# Nanobody variants against an ATP synthase epsilon chain

This site on the ATP synthase epsilon chain from unclassified Candidatus Omnitrophota mixes leucines and valines with acidic and basic residues across strands and loops. A binder must cover the greasy side chains while leaving charges and backbone polar groups either paired or in water.

Target: MAATIALRVLTSEGLVLEEEAVSVIAPGEPGYLGMLRNHAPLVTTLQPGKLTWRRPSGERRIARIGSGLLEVQRNRVTILTDAVSEPKTEASERGLTSSAT

Starting nanobody: EVQLLESGGGEVQPGGSLRLSCAASGFTFSDSIMSWYRQAPGKQREWVSTILPFGYAFYAESVKGRFTISRDNAKNTLYLQMSSLRAEDTAVYYCARAEASGGSPYWGRGRNVWGQGTLVTVKP

In silico complex, binder last:
């Protein structure tokens, strides 16, 4: 089974989102950052944009976040941000491909 | 059981300094996101500072340059060094740990585990 990394998102009100993910893509200020299990320790700033992660099921999840900070260490991605939208499941590429034929 | 116990509050003159401590137990402190909040009489609780597990710190604009958050992972202790204190800093100060009360996966209202608070009084 795929190895996971824990995703935690916090606002000034506390922890608002916590999930297990096989990958996380976040809107870093220098550019988008992809993280998998065993990522080296890193701290970076975030700009407003899309936070995307994939559950072990393969489901792609997406939320919009504001400015903030990201830390990855010990197989945890921690995001502190001033805003986060309700997460949604992104439509499957297989479904879109099937529809196109 | 998660426990957070603040200490170090007291009375101080304007311009003075205090160091608050928060002793933590019942969780892996070195992996935690820790914060200080404060609540002045008749006001809503407001965020003061947050420190990430790796030690990177953030501050509310009203305390930047005057307050320093730090942590000692070997002692499971969170600190807030306050200097250049003003009357408007008078409040009960709370240690907080970020936590999802509903377990994982989670999406919902922001949650913290709170200490009981320690009172800081800056005399007018």
């Amino acid at each position: 089974m795929a190895a996971t990394i824990a995703l935690r998102v916090l606002t000034s009100e506390g922890l608002v989102l916590e999930e297990e993910a096989v990958s996380v893509i976040a809107p870093g200020e220098p550019g988008y950052l992809g993280m998998l299990r065993n990522h080296a320790p890193l701290v970076t700033t975030l700009q407003p944009g899309k936070l995307t992660w994939r559950r072990p099921s393969g489901e792609r999840r997406i939320a919009r976040i504001g400015s903030g900070l990201l830390e990855v260490q010990r197989n945890r991605v921690t995001i502190l941000t001033d805003a986060v939208s309700e997460p949604k499941t992104e439509a499957s590429e297989r479904g879109l491909t099937s529809s196109a034929t | 059981e998660v426990q957070l116990l603040e200490s170090g509050g007291g009375e101080v003159q304007p311009g003075g300094s205090l160091r608050l401590s928060c002793a933590a137990s019942g969780f892996t402190f070195s992996d935690s996101i820790m914060s200080w909040y404060r609540q002045a009489p008749g006001k809503q609780r407001e965020w003061v500072s947050t420190i990430l597990p790796f030690g990177y710190a953030f501050y509310a604009e009203s305390v930047k340059g005057r307050f320093t958050i730090s942590r000692d992972n070997a002692k499971n202790t969170l600190y807030l060094q306050m200097s250049s204190l003003r009357a408007e800093d008078t409040a009960v100060y709370y240690c907080a740990r970020a936590e999802a009360s509903g377990g994982s996966p989670y999406w919902g209202r922001g949650r913290n585990v709170w200490g009981q608070g320690t009172l800081v009084t800056v005399k007018p």

All structures and effects on binding here are a prediction model's presumably reasonable guesses, not measurements. Numbering is sequential along each chain. Mutations are in the binder, and each variant is compared with the parent sequence, the best design so far.

1. G110L enlarges a CDR3 glycine that grazes target E13 through V16. The mutation is predicted to impair binding severely. No reliable pose emerges, perhaps because leucine cannot fit so near the target.

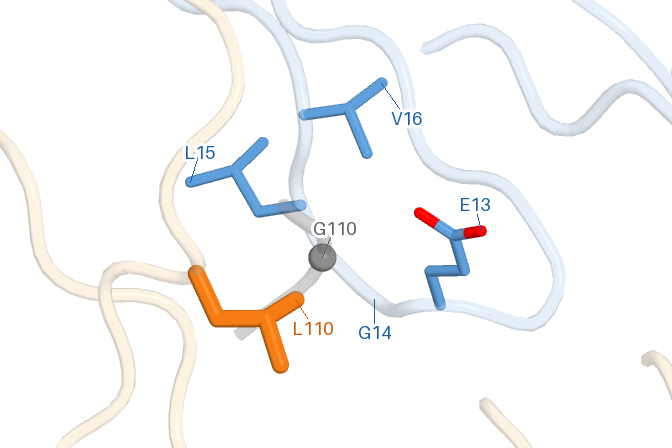
G110L beside target E13 through V16, with the old residue gray, the new orange and the target blue. The close-ups each come from a single predicted structure, whose polar contacts are dashed; the text counts only contacts that most of the models share.

2. S30A removes a CDR1 hydroxyl at the fringe of target R74. Predicted binding is essentially unchanged. Alanine makes no lasting contact, suggesting that this position contributes little.

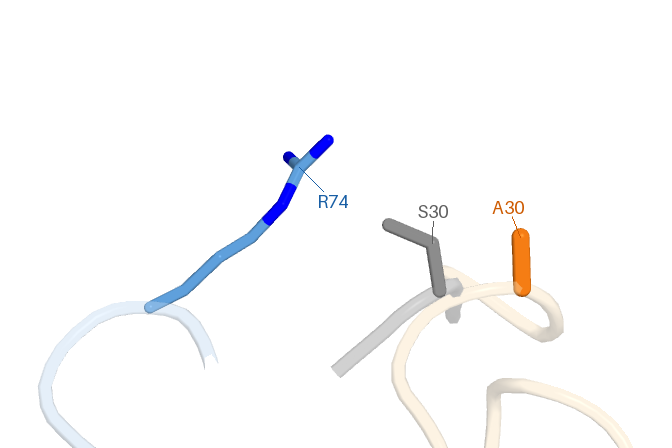
S30A beside target R74.

3. F58K replaces a CDR2 ring lying against target L69 and L80. This is predicted to improve binding greatly, and the variant becomes the parent sequence. Lysine keeps both contacts and forms a salt bridge with target D82, while binder N112 gains a hydrogen bond to the backbone of target E13. Lysine probably suits this spot because its hydrocarbon stem covers the leucines as its charged tip reaches the acid.

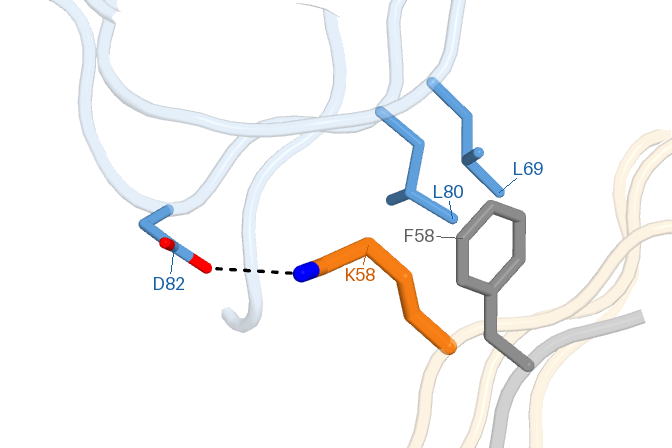
F58K with target L69, L80 and D82.

4. F54K and N112K come together. In CDR2, F54 touches target P41, V43, E71 and Q73; in CDR3, N112 bonds to target E13. The pair leaves predicted binding about level. K54 only brushes E71 and Q73, K112 keeps the bond, and binder G110 gains a backbone bond to E13. Either the ring is dispensable or the changes offset each other.

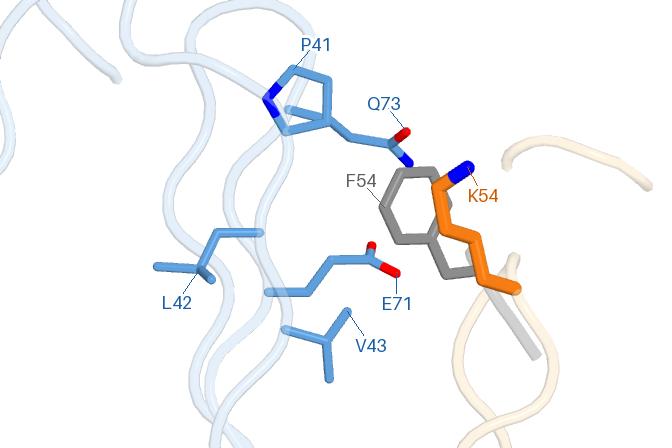
F54K with target P41, V43, E71 and Q73.

5. P53N replaces a CDR2 proline resting on target E71. Little change in binding is predicted. Asparagine retains that contact and adds a hydrogen bond through its backbone, possibly balancing the loss of proline's rigidity.

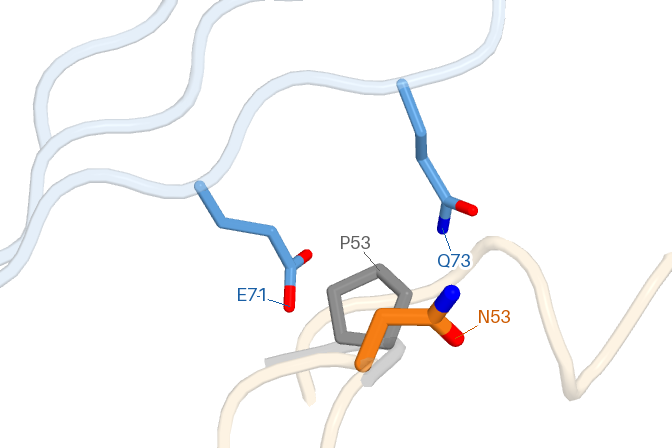
P53N with target E71 and Q73.

6. Y106D exchanges a CDR3 tyrosine that covers target V16 and pairs its backbone with target E18. Binding is predicted to be badly impaired. Aspartate holds no steady contact, and binder Y37 and T50 lose target S12 and L80, respectively. Removing the ring and placing an acid near E18 may shift the whole binder.

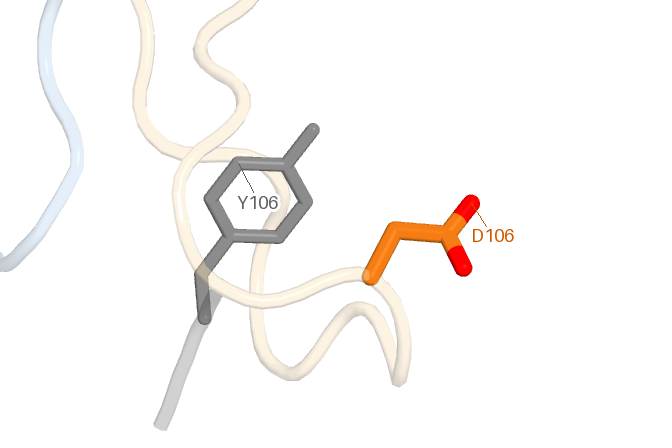
Y106D, with the parent binder superposed on the variant's pose.

7. I33W enlarges a CDR1 residue seated on target L10 and T78. The mutation is predicted to impair binding. Tryptophan keeps those partners, reaches target I79 and L80, and hydrogen-bonds to target E71. These contacts do not explain the loss, though crowding might.

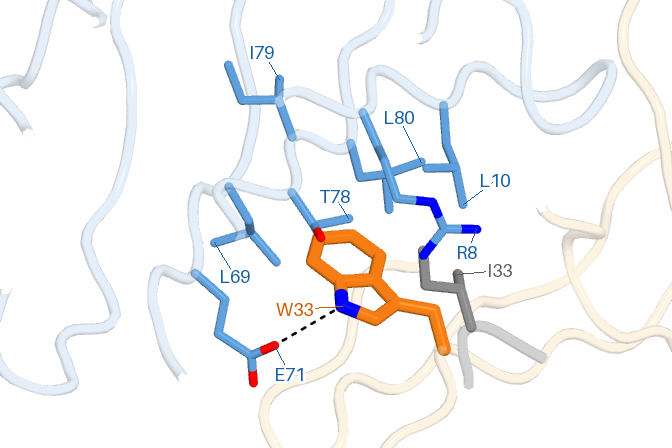
I33W with target L10, E71, T78 and L80.

8. A100R puts a charge in CDR3 where alanine skims target E18. The predicted effect on binding is negligible. Arginine lies near the like charges of target R8 and R76, and binder K58 gains contact with target T81. Water may screen the repulsion.

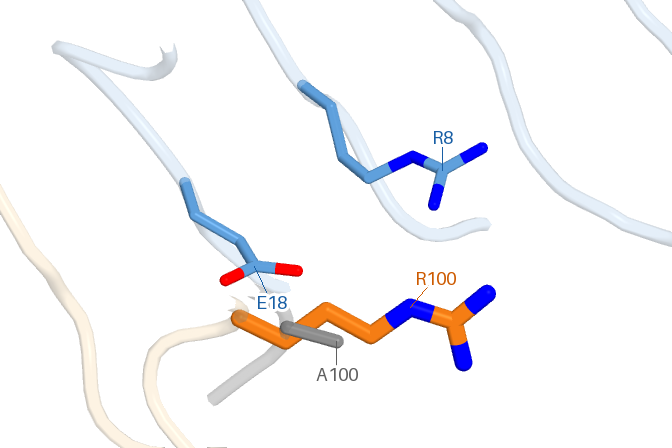
A100R with target R8 and E18.

9. A57F and G108F add two rings. A57 in CDR2 lightly touches target L69, while G108 in CDR3 pairs its backbone with target V16. Together they are predicted to impair binding sharply. The binder cannot be placed with confidence. Bulk at 108 plausibly disrupts the pairing, but neither mutation is tested alone.

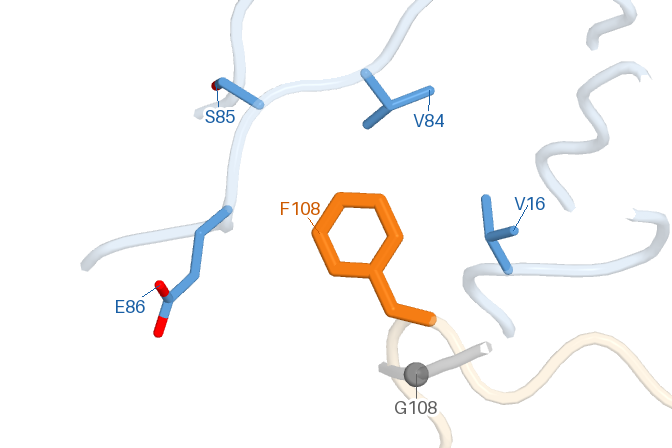
G108F with target V16, V84, S85 and E86.

10. P105A replaces a CDR3 proline lying against target E19. Binding is expected to stay much the same. Alanine preserves the contact, so the ring seems unnecessary, although binder N112 loses its bond to target E13.

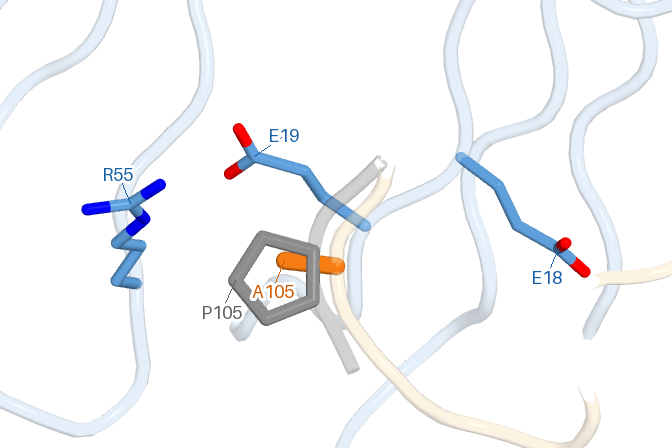
P105A with target E18, E19 and R55.

11. F54G removes the side chain touching target P41, V43, E71 and Q73. Predicted binding holds steady. Glycine retains this position's backbone hydrogen bond to E71, and binder D31 gains contact with target R76. The ring apparently offers little net benefit.

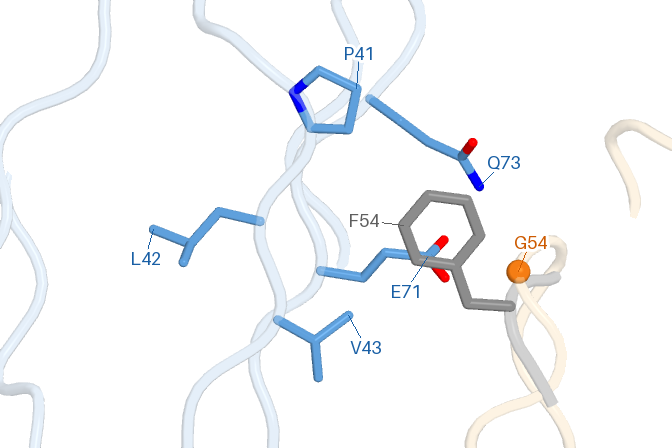
F54G with target P41, V43, E71 and Q73.

12. E99R and G110S alter CDR3, where E99 grazes target L15 and the G110 backbone bonds to target E13. The combination is predicted to impair binding. R99 remains marginal, while S110 bonds to the E13 backbone and presses against target E13 and G14. The contacts offer no clear cause, and either mutation could be responsible.

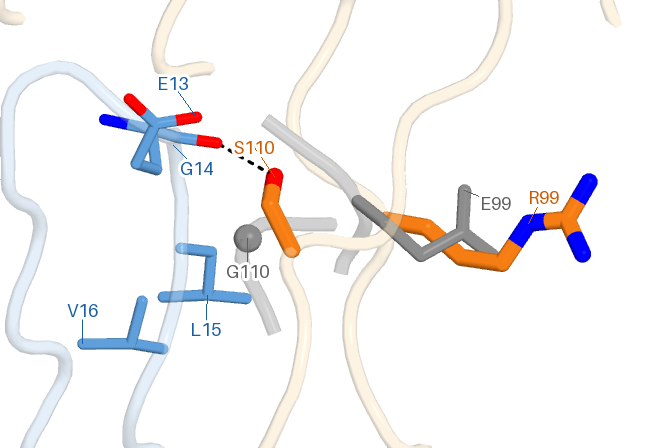
G110S and E99R with target E13 through V16.

13. W107R accompanies G110N. In CDR3, W107 spans target V16, L17 and V84 through P87, and G110 bonds to target E13. A large impairment of binding is predicted, with no dependable pose. Losing tryptophan's broad surface is a likely cause, though asparagine at 110 may contribute.

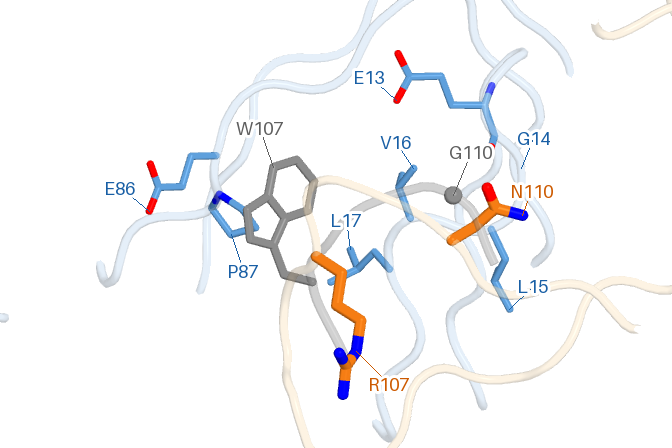
W107R and G110N with target E13 through L17, E86 and P87.

14. F54L substitutes a smaller hydrophobic group for the ring against target P41, V43, E71 and Q73. It is predicted to improve binding and joins F58K in the parent sequence. Leucine keeps the backbone bond to E71 and the packing with E71 and Q73. Binder D31 and L52 gain contacts with target R76 and T78, respectively. Leucine may let its neighbors settle while supplying packing that glycine and lysine largely lack.

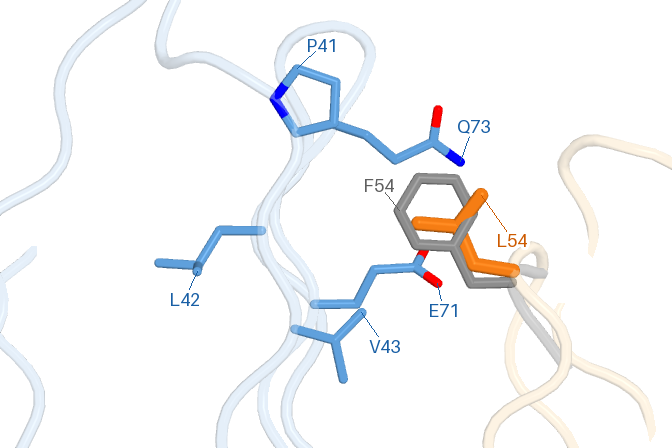
F54L with target P41, V43, E71 and Q73.

15. I33V trims a residue touching target R8, L10 and T78, and A100P replaces one with no persistent contact in this parent. The pair is predicted to improve binding, and both are carried forward. V33 touches only L10, and P100 skims target E18. Binder D31 trades its contacts with target R76, including a salt bridge, for a backbone bond to R8, while binder K58 and Y106 pick up target L69 and L15, respectively. Valine may ease crowding or proline may stiffen CDR3; their effects cannot be separated.

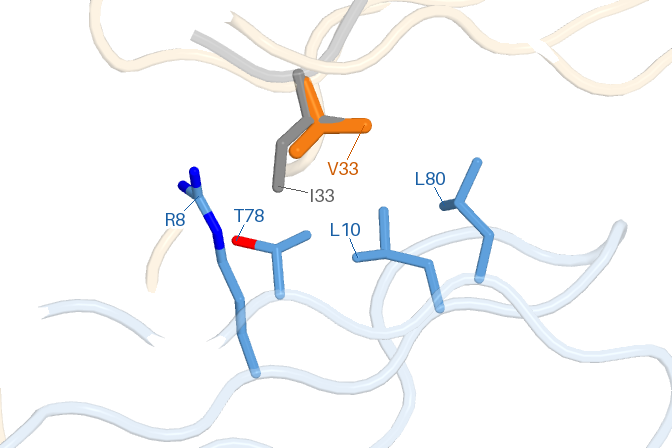
I33V with target R8, L10, T78 and L80.

16. K58R comes with G110P. K58 lies across target L69 and L80 to reach D82, and the G110 backbone bonds to target E13. Predicted binding is about equal, so the parent sequence stays. Arginine keeps lysine's partners and adds target G68, while proline swaps the bond for packing along target E13 through V16. Binder Y37 loses packing with target S12 and its bond to target G14, and contacts shift around binder S104 and P105. Gains and losses may cancel, and glycine at 110 appears replaceable in this setting.

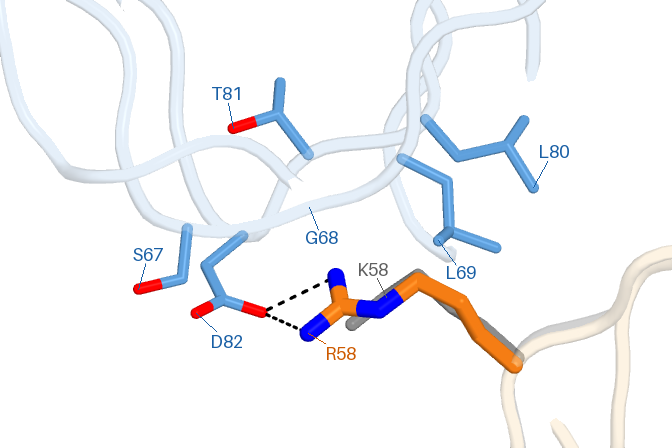
K58R with target G68, L69, L80 and D82.

The best design carries I33V, F54L, F58K and A100P. It has a confidently modelled interface and is predicted to bind far better than the start.

Final nanobody: EVQLLESGGGEVQPGGSLRLSCAASGFTFSDSVMSWYRQAPGKQREWVSTILPLGYAKYAESVKGRFTISRDNAKNTLYLQMSSLRAEDTAVYYCARAEPSGGSPYWGRGRNVWGQGTLVTVKP

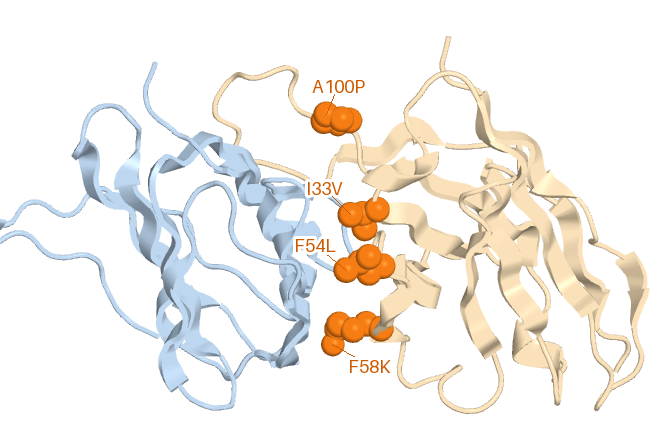
The final complex, with the target pale blue, the binder pale orange and the mutated side chains as orange spheres.

The predictions favor a CDR3 that hydrogen-bonds along target E13 through E18, largely through the backbones of binder Y106, G108, G110 and R111. Aromatic side chains at 106 and probably 107 cover the neighboring hydrophobic surface. Binder position 58 calls for a long, positive side chain that crosses target L69 and L80 to reach D82. Moderate hydrophobic size suits the other contacts that improve: leucine at 54, and valine at 33 when paired with proline at 100. Positions 30, 53 and 105 tolerate the substitutions tried.

The predictions disfavor aspartate at 106, tryptophan at 33 and leucine at 110. Paired mutations also suggest avoiding bulk at 108 and a charge in place of W107. Extra contacts alone do not ensure better predicted binding here; matching a side chain's size and charge to its surroundings appears to matter more.